# Designing a minibinder against a bacterial DUF6924 protein

The binder covers a patch of helices and loops on a bacterial DUF6924 domain-containing protein, where aromatic side chains lie among asparagines and acidic residues.

Target sequence: MPVSTLPQTLNSLVLRTDFSDDAAWHAVCAASSAPSPEGFAAGLSFVSELRFAGLTIEEVMALAGSPRRSFVFVVDGVTVRDSEMPILVIDLLREPGRWFRVVPARMWSVENNLSLANMDFANFADNVDPDGTFRGFG

Starting minibinder, 68 residues: MKIEVIIRHYKLKSKKYPYALETLVKVNGFPLAVLFVSAKKLDKKSEREKVEKAVKKAIKLYEEALKQ

In silico complex, binder last:
């Protein structure tokens, strides 16, 4: 097999790393894809392949050899075990390895702003709640 | 052509750039542009300029989509 890299995807990558609960995975995919009341939705590509099971942030970063990917979403054990389904977001560009979590209802804001412009990773990461989870700016 | 603009102001936790403007633009019902900026200070002239930028970007994206 070739050296593993993160899959190329049409939309922003959501990588599954916890395979303990398929129903939880599907619930996360549905919730994170739901449009905002204004009709804005995250453009997401979901990848569920066992070869990515259990990857750490460092391992995910090591596989992100693509020079054009600036961030990645990860659905891990924390996501699937928490009723709020907090999804991991990892910066791969400006401050590689910096991370925060986002609730599915705000996924559209994080995805749209990071994929369209540039570098507002810190704007989200600096505005998380005390538990490290972004639930909106106000 | 129908253009819908939704403007939101936020106070951020940052001491350096505590004010944020989020501009959401839809063209003919399609959500095409989100522009988020933070600033030390946000006056009405600067807000107008940023909103105009978001609208121009959305229109450009819409017109590019029509060519395909």
């Amino acid at each position: 097999m070739p050296v593993s890299t993160l899959p190329q995807t049409l939309n922003s990558l959501v990588l599954r790393t916890d395979f303990s609960d398929d129903a939880a995975w599907h619930a996360v995919c549905a919730a994170s894809s739901a449009p905002s009341p204004e009709g804005f939705a995250a453009g997401l590509s979901f990848v569920s392949e066992l070869r990515f099971a259990g990857l750490t942030i460092e391992e995910v970063m090591a596989l992100a050899g693509s020079p054009r990917r600036s961030f990645v979403f990860v659905v891990d054990g924390v996501t699937v075990r928490d009723s709020e389904m907090p999804i991991l977001v990892i910066d791969l560009l400006r401050e590689p390895g910096r991370w925060f979590r986002v609730v599915p209802a705000r996924m559209w804001s994080v995805e749209n702003n990071l994929s369209l412009a540039n570098m507002d990773f810190a704007n989200f990461a600096d505005n998380v709640d005390p538990d490290g989870t972004f639930r909106g700016f106000g | 052509m129908k253009i819908e603009v939704i403007i939101r102001h936020y106070k951020l936790k940052s001491k350096k750039y505590p004010y944020a403007l989020e501009t959401l633009v839809k063209v003919n019902g399609f959500p095409l542009a989100v522009l988020f900026v933070s600033a030390k200070k946000l006056d009405k002239k600067s807000e107008r300029e940023k909103v105009e930028k978001a609208v121009k970007k959305a229109i450009k994206l819409y017109e590019e989509a029509l060519k395909q």

All structures here are computed rather than measured, as is each verdict on whether a mutation helps binding, hurts it or leaves it alone. Each variant is compared with the parent sequence, the best design so far, and its mutations carry forward only if it ranks higher. Residues belong to the binder unless marked as the target's.

1. What do the strand mutations p.Val5Ile, p.Leu32Lys and p.Val34Phe do? Val34 rests against the target's Phe40, Leu32 grazes it, and Val5 has no lasting contact. Prediction: The variant ranks lower. The model cannot place it reliably. Phenylalanine may be too bulky at position 34, but its effect is not isolated.

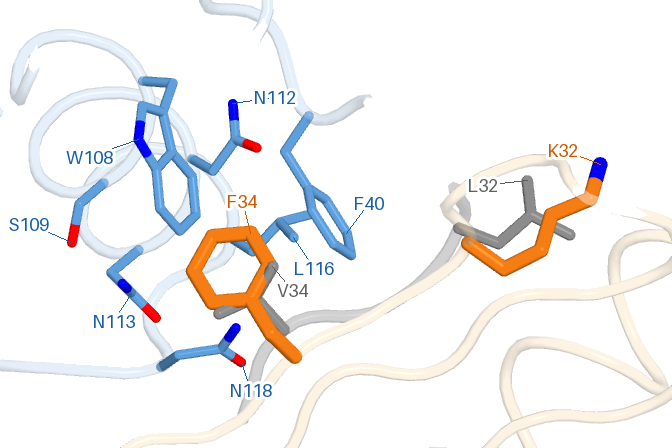
Mutations p.Val34Phe and p.Leu32Lys near target Phe40 and Trp108, with old side chains gray, new ones orange and target residues blue. Each close-up shows one of several predicted models, with close polar atoms joined by dashes; the text follows the consensus of the predictions, so the two can differ.

2. How do p.Arg8His and p.Leu32Phe fare? Arg8, on the first strand, forms a salt bridge with the target's Glu38, while Leu32 brushes target Phe40. Prediction: The ranking is essentially unchanged. His8 and Phe32 only skim those partners. New contacts may offset the lost bridge: Lys13 pairs with target Asp129, and Val34 meets target Trp108.

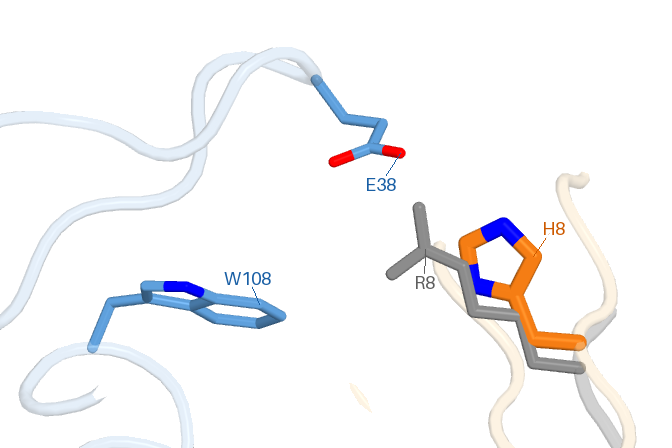
Mutation p.Arg8His beside target Glu38 and Trp108.

3. What about p.Lys57Ile and p.Leu66Lys in the helix? Lys57 lightly contacts the target's Leu116, and Leu66 has no regular partner on the target. Prediction: Neither a gain nor a loss emerges. The new residues engage the target as little as the old ones, which probably explains the tie.

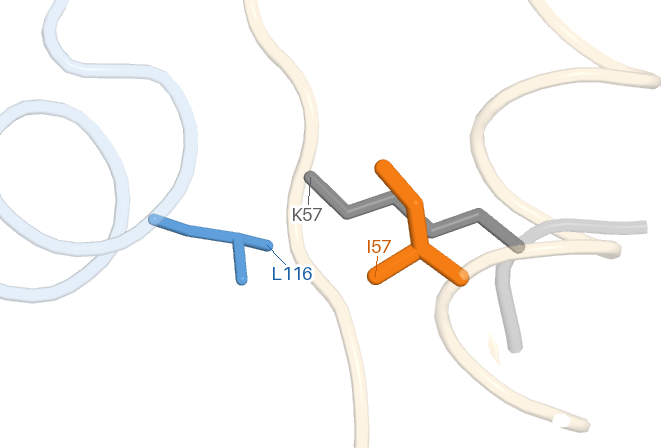
Mutation p.Lys57Ile with target Leu116.

4. Do p.Leu12Val and p.Phe36Ile shift the ranking? Leu12, in a loop, lies against the target's Asn127 and Phe137, and Phe36, on the third strand, against its Asn113 and Phe137. Prediction: The variant stays about level. Both smaller hydrophobic residues keep those partners and seem to be adequate substitutes. Ile36 adds a backbone hydrogen bond to target Asn113, and Lys13 a salt bridge to target Asp129, without evident benefit.

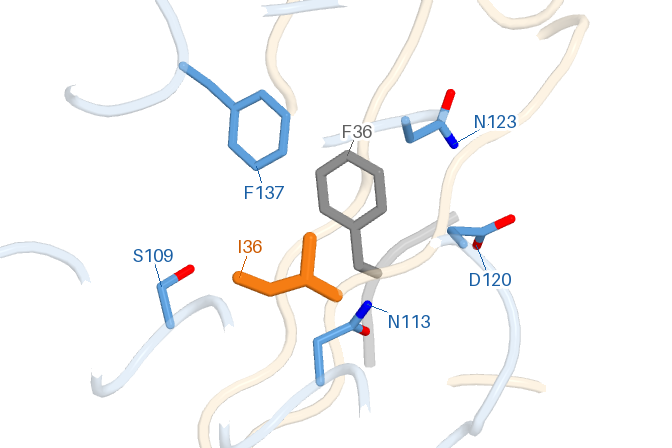
Mutation p.Phe36Ile near target Asn113 and Phe137.

5. What follows from p.Lys13Asn, p.Glu22Gln and p.Leu35Phe? Loop residue Lys13 leans on the target's Asn127, hydrogen bonds to it through the binder backbone, and also bonds to the backbone of target Val128. Strand residues Glu22 and Leu35 both graze target Asn113. Prediction: Binding is less likely, by the model, and no dependable complex forms. The shorter Asn13 may disturb the loop's contacts, though the other mutations could contribute.

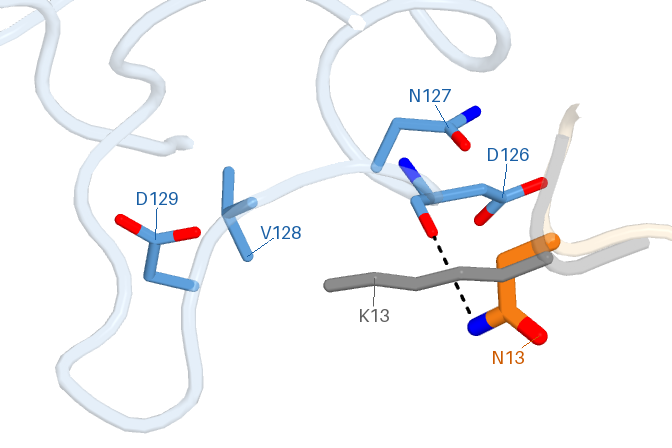
Mutation p.Lys13Asn beside target Asn127, Val128 and Asp129.

6. How does the sheet take p.Glu22Trp and p.Phe36Arg? Glu22 skims the target's Trp108, Ser109 and Asn113, while Phe36 presses against its Asn113 and Phe137. Prediction: The pair brings a predicted loss, with the binder's position uncertain. A charge at a hydrophobic contact could be costly, as could fitting in a large tryptophan.

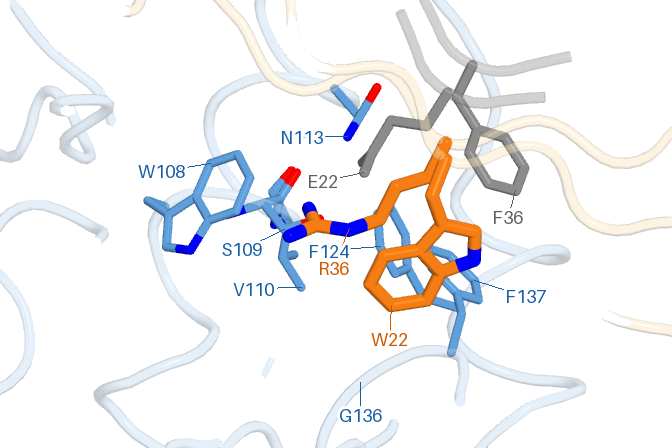
Mutations p.Glu22Trp and p.Phe36Arg, overlaid on the earlier design's pose, near target Trp108, Asn113 and Phe137.

7. What happens with p.Leu12Ile and p.Leu35Gly? Leu12 contacts the target's Asn127 and Phe137, while Leu35, on the third strand, just reaches its Asn113. Prediction: This variant ranks higher and becomes the parent sequence. Ile12 keeps target Phe137, Gly35 brushes target Asn118, and Lys13 loses its bond to target Val128. Removing the side chain at 35 may let the strand settle closer, though either mutation could be responsible.

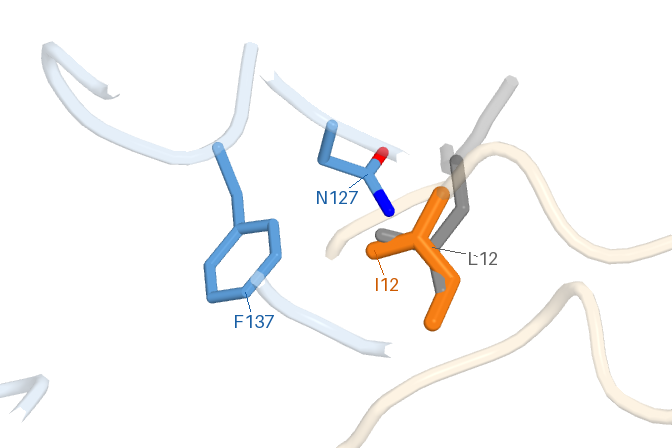
Mutation p.Leu12Ile with target Asn127 and Phe137.

8. Where do p.Tyr10Leu, p.Val25Ile and p.Ala33Trp, one on each strand, leave the design? Tyr10 sits against the target's Phe137, and the other two graze its Phe40. Prediction: It ranks lower. The new residues make much the same contacts, so these do not explain the drop.

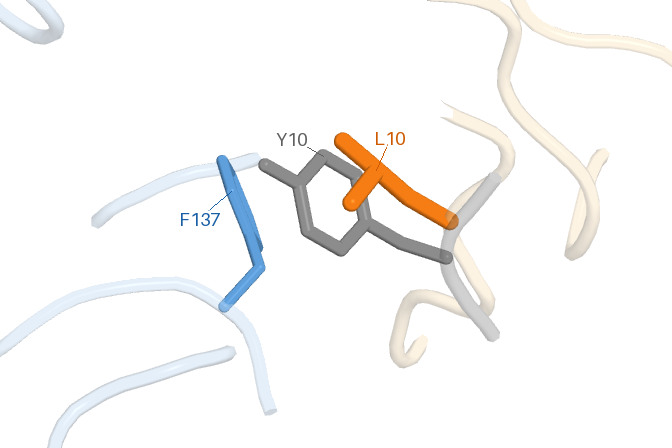
Mutation p.Tyr10Leu beside target Phe137.

9. What is the effect of p.Lys13Ala with p.Val25Met? Lys13 still has its packing and backbone bond with the target's Asn127, and Val25 hardly meets target Phe40. Prediction: The predicted loss is large, and no reliable binding arrangement remains. Alanine lacks lysine's long carbon chain, which may support the loop against the target, although Met25 could share the blame.

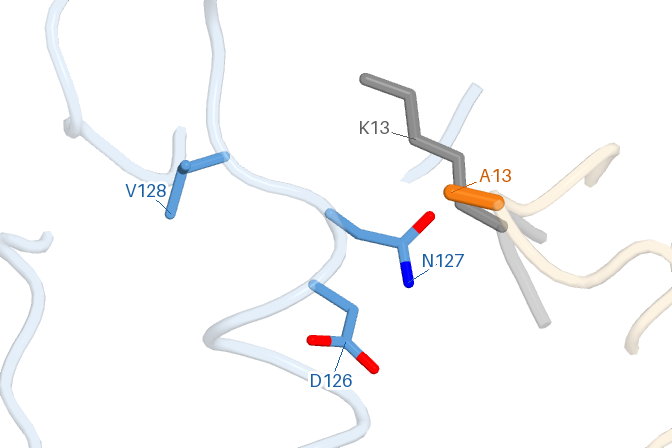
Mutation p.Lys13Ala near target Asp126, Asn127 and Val128.

10. How do p.Lys13Phe and p.Pro31Ile compare with the parent sequence? Lys13 holds the target's Asn127, and Pro31, on the third strand, rests on its Gly39 and Phe40. Prediction: The variant ranks far lower and cannot be placed with confidence. A rigid ring may substitute poorly for flexible lysine, or branched isoleucine may crowd the target's loop.

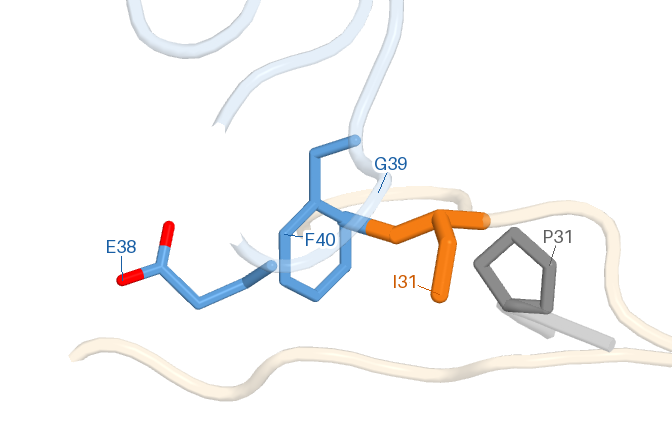
Mutation p.Pro31Ile beside target Gly39 and Phe40.

11. What comes of p.Arg8Gln, p.Ile12Phe and p.Val34Met? Arg8 pairs with target Glu38, and Ile12 contacts target Phe137. Val34 meets target Phe40 and bonds through its backbone to target Asn118. Prediction: By the model, binding is far less likely, with no clear docked position. Glutamine cannot form a salt bridge, and the two larger side chains may fit poorly.

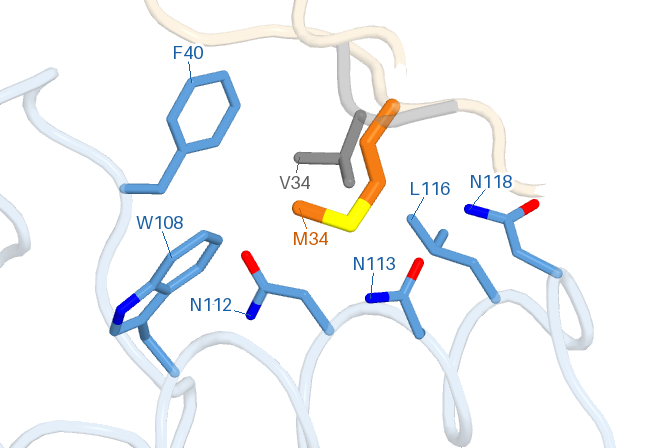
Mutation p.Val34Met among target Phe40, Trp108 and Asn118.

12. What if p.Ile12Leu restores the original loop residue alongside p.Leu32Lys? Ile12 lies against the target's Phe137, while Leu32 skims its Phe40. Prediction: A large predicted loss follows, leaving no trustworthy contacts to inspect. Isoleucine's branching near the backbone may suit this loop, but that cannot be separated from the new charge at 32.

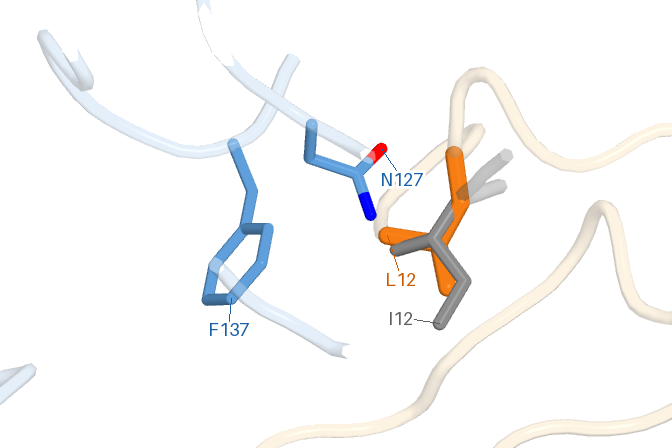
Mutation p.Ile12Leu near target Asn127 and Phe137.

13. And if p.Asn28Asp joins p.Ile12Leu and p.Leu32Lys? Loop residue Asn28 has no persistent target contact, while Ile12 meets target Phe137 and Leu32 grazes target Phe40. Prediction: This too ranks far below the parent sequence, again without a settled complex. The added negative charge apparently fails to compensate for the other two mutations.

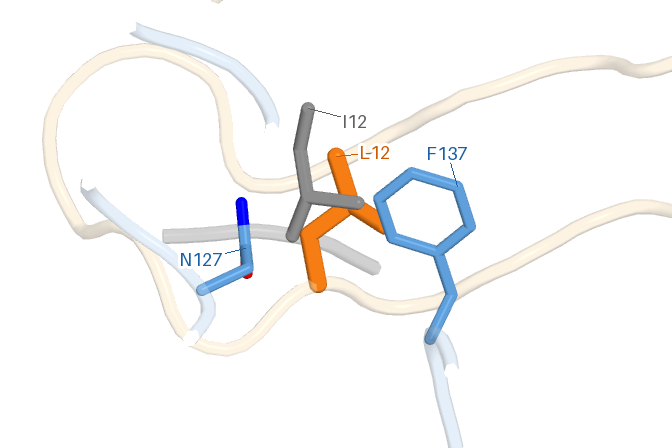
Mutation p.Ile12Leu in this variant, with target Asn127 and Phe137.

14. How does p.Ile12Gln combine with p.Pro31Ile? Ile12 leans on the target's Phe137, and Pro31 on its Gly39 and Phe40. Prediction: The model finds binding much less likely and gives no firm placement. Polar glutamine may be a poor partner for an aromatic ring, and Ile31 again accompanies a steep drop without being tested alone.

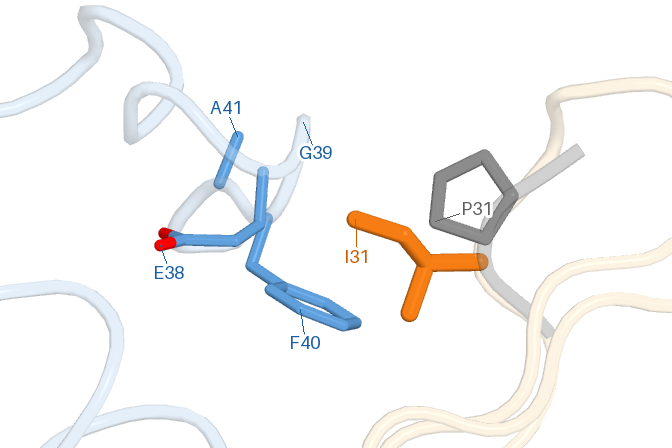
Mutation p.Pro31Ile near target Gly39, Phe40 and Ala41.

15. What do p.Ala20Leu and p.Val34Leu change? Ala20, on the second strand, makes no stable target contact. Val34 touches target Phe40 and has a backbone bond to target Asn118. Prediction: A large predicted gain makes this the new parent sequence. Leu20 reaches the target's Met119 and Phe137, plausibly burying more hydrophobic surface, while Leu34 rests on its Asn118. Ala33 now meets target Trp108 and forms a backbone bond to target Asn112, and Tyr10 adds target Gly138. Ile6 and Leu24 lose target Glu38, and Phe36 loses target Met119. With such a broad rearrangement, neither mutation earns sole credit.

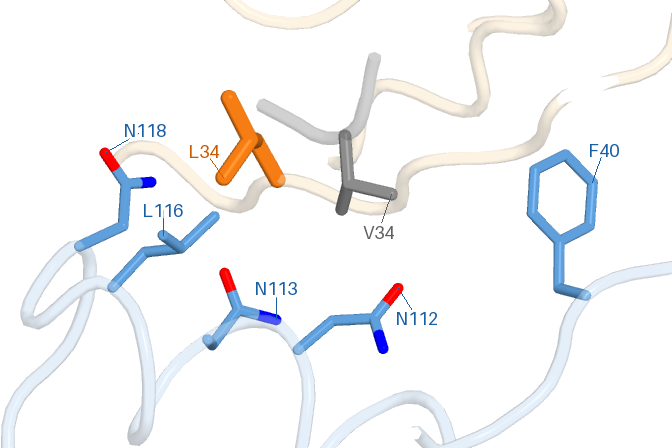
Mutation p.Val34Leu among target Phe40, Leu116 and Asn118.

16. What results from p.Pro31Gly, p.Leu32Lys and p.Glu52Lys? Pro31 sits on the target's Phe40 and Leu32 now on its Leu116, while Glu52, in the helix, has no consistent target partner. Prediction: The variant ranks higher, and all three mutations carry forward. Gly31 and Lys32 only brush the target, and Lys52 makes no lasting contact. Leu34's packing and Gly35's backbone bond with target Asn118 disappear, so the contacts do not explain the gain. Earlier losses involving Lys32 suggest its effect depends on context.

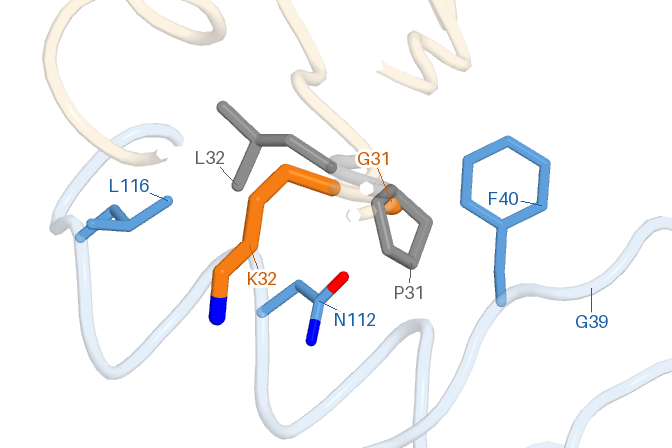
Mutations p.Leu32Lys and p.Pro31Gly near target Phe40, Asn112 and Leu116.

17. How does the design respond to p.Ile12Gly and p.Leu20Ala? Both old side chains contact the target's Phe137, and Leu20 also meets its Met119. Prediction: It ranks much lower, with no credible bound arrangement. Trimming both residues probably strips hydrophobic cover from this part of the target.

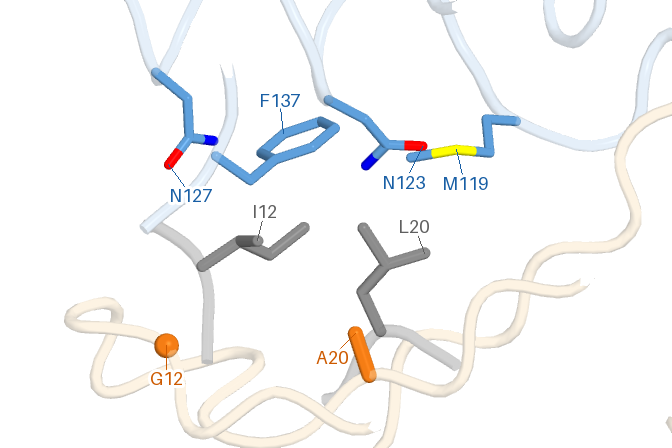
Mutations p.Ile12Gly and p.Leu20Ala, overlaid on the earlier design's pose, with target Met119 and Phe137.

18. What about p.Leu34Ile and p.Gly35Ala on the third strand? Leu34 grazes the target's Asn113, Leu116 and Asn118, and Gly35's backbone bonds to target Asn113. Prediction: The result is a large predicted loss. Those contacts persist, and Ala35 even adds target Met119, so they offer no explanation. Extra bulk near the backbone might strain the strand's fit.

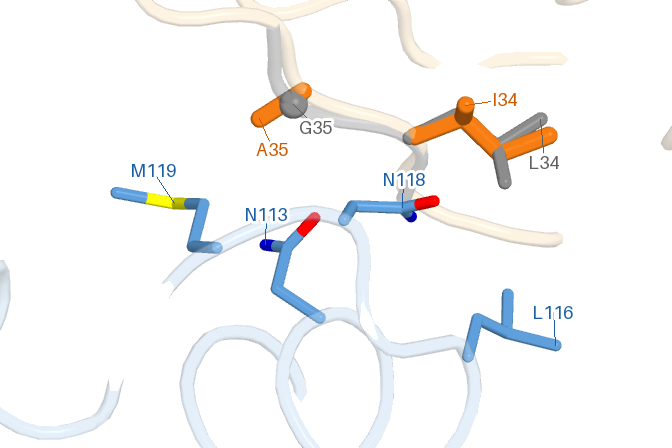
Mutations p.Gly35Ala and p.Leu34Ile beside target Asn113, Asn118 and Met119.

19. Where do p.Lys26Gln and p.Lys32Ser lead? Lys26, on the second strand, hydrogen bonds to the backbone of target Glu38 and lies along target Phe40. Lys32 skims the target's Phe40, Asn112 and Leu116. Prediction: The variant is far less likely to bind, by the model. Gln26 keeps both interactions, and Ser32 loses only the light touch on target Leu116. Contacts explain little here, though removing two positive charges may weaken attraction to this acidic target.

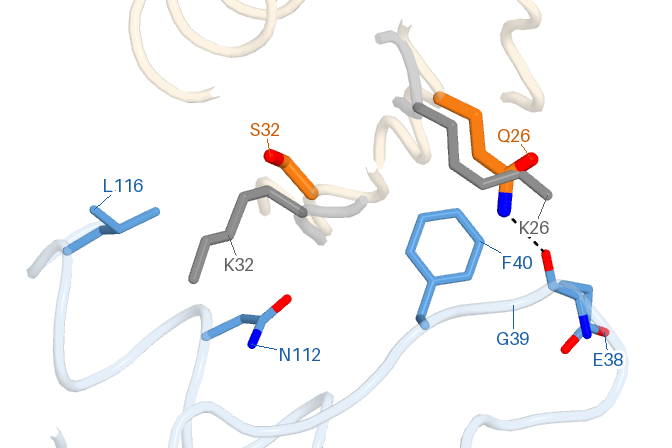
Mutations p.Lys26Gln and p.Lys32Ser near target Glu38, Phe40 and Leu116.

The best design is variant 16, which ranks far higher than the start. It carries p.Leu12Ile, p.Ala20Leu, p.Pro31Gly, p.Leu32Lys, p.Val34Leu, p.Leu35Gly and p.Glu52Lys, and its interface is predicted with confidence.

Final sequence: MKIEVIIRHYKIKSKKYPYLLETLVKVNGFGKALGFVSAKKLDKKSEREKVKKAVKKAIKLYEEALKQ

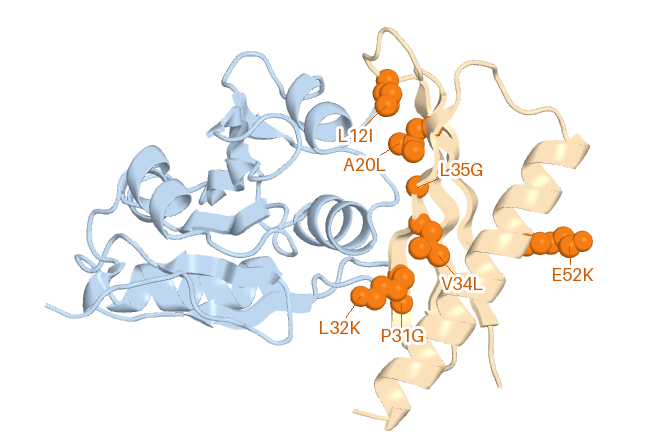
The final complex, with the target pale blue, the binder pale orange and side chains that differ from the start as orange spheres.

What does this target want? The predictions favor hydrophobic cover for its Phe137, supplied by Tyr10, Ile12 and Leu20, with Leu20 also reaching target Met119. Nearby, they favor the long side chain of Lys13 against target Asn127. Around the target's Glu38 and Phe40, Ile6 and Leu24 provide nonpolar packing, Arg8 a salt bridge, and Lys26 both packing and a hydrogen bond.

Along the third strand, the predictions favor small residues at 33 and 35, whose backbones bond to the target's Asn112 and Asn113, with leucine between them. Ala33 and Leu24 cover target Trp108, while Lys57 and Leu61 in the helix rest against target Leu116.

Because mutations always come in groups here, the cautions are inferences. The predictions disfavor replacing Lys13, putting glycine, glutamine or phenylalanine at 12, placing isoleucine at 31, enlarging Ala33 or Gly35, and removing the positive charges at 26 and 32 together.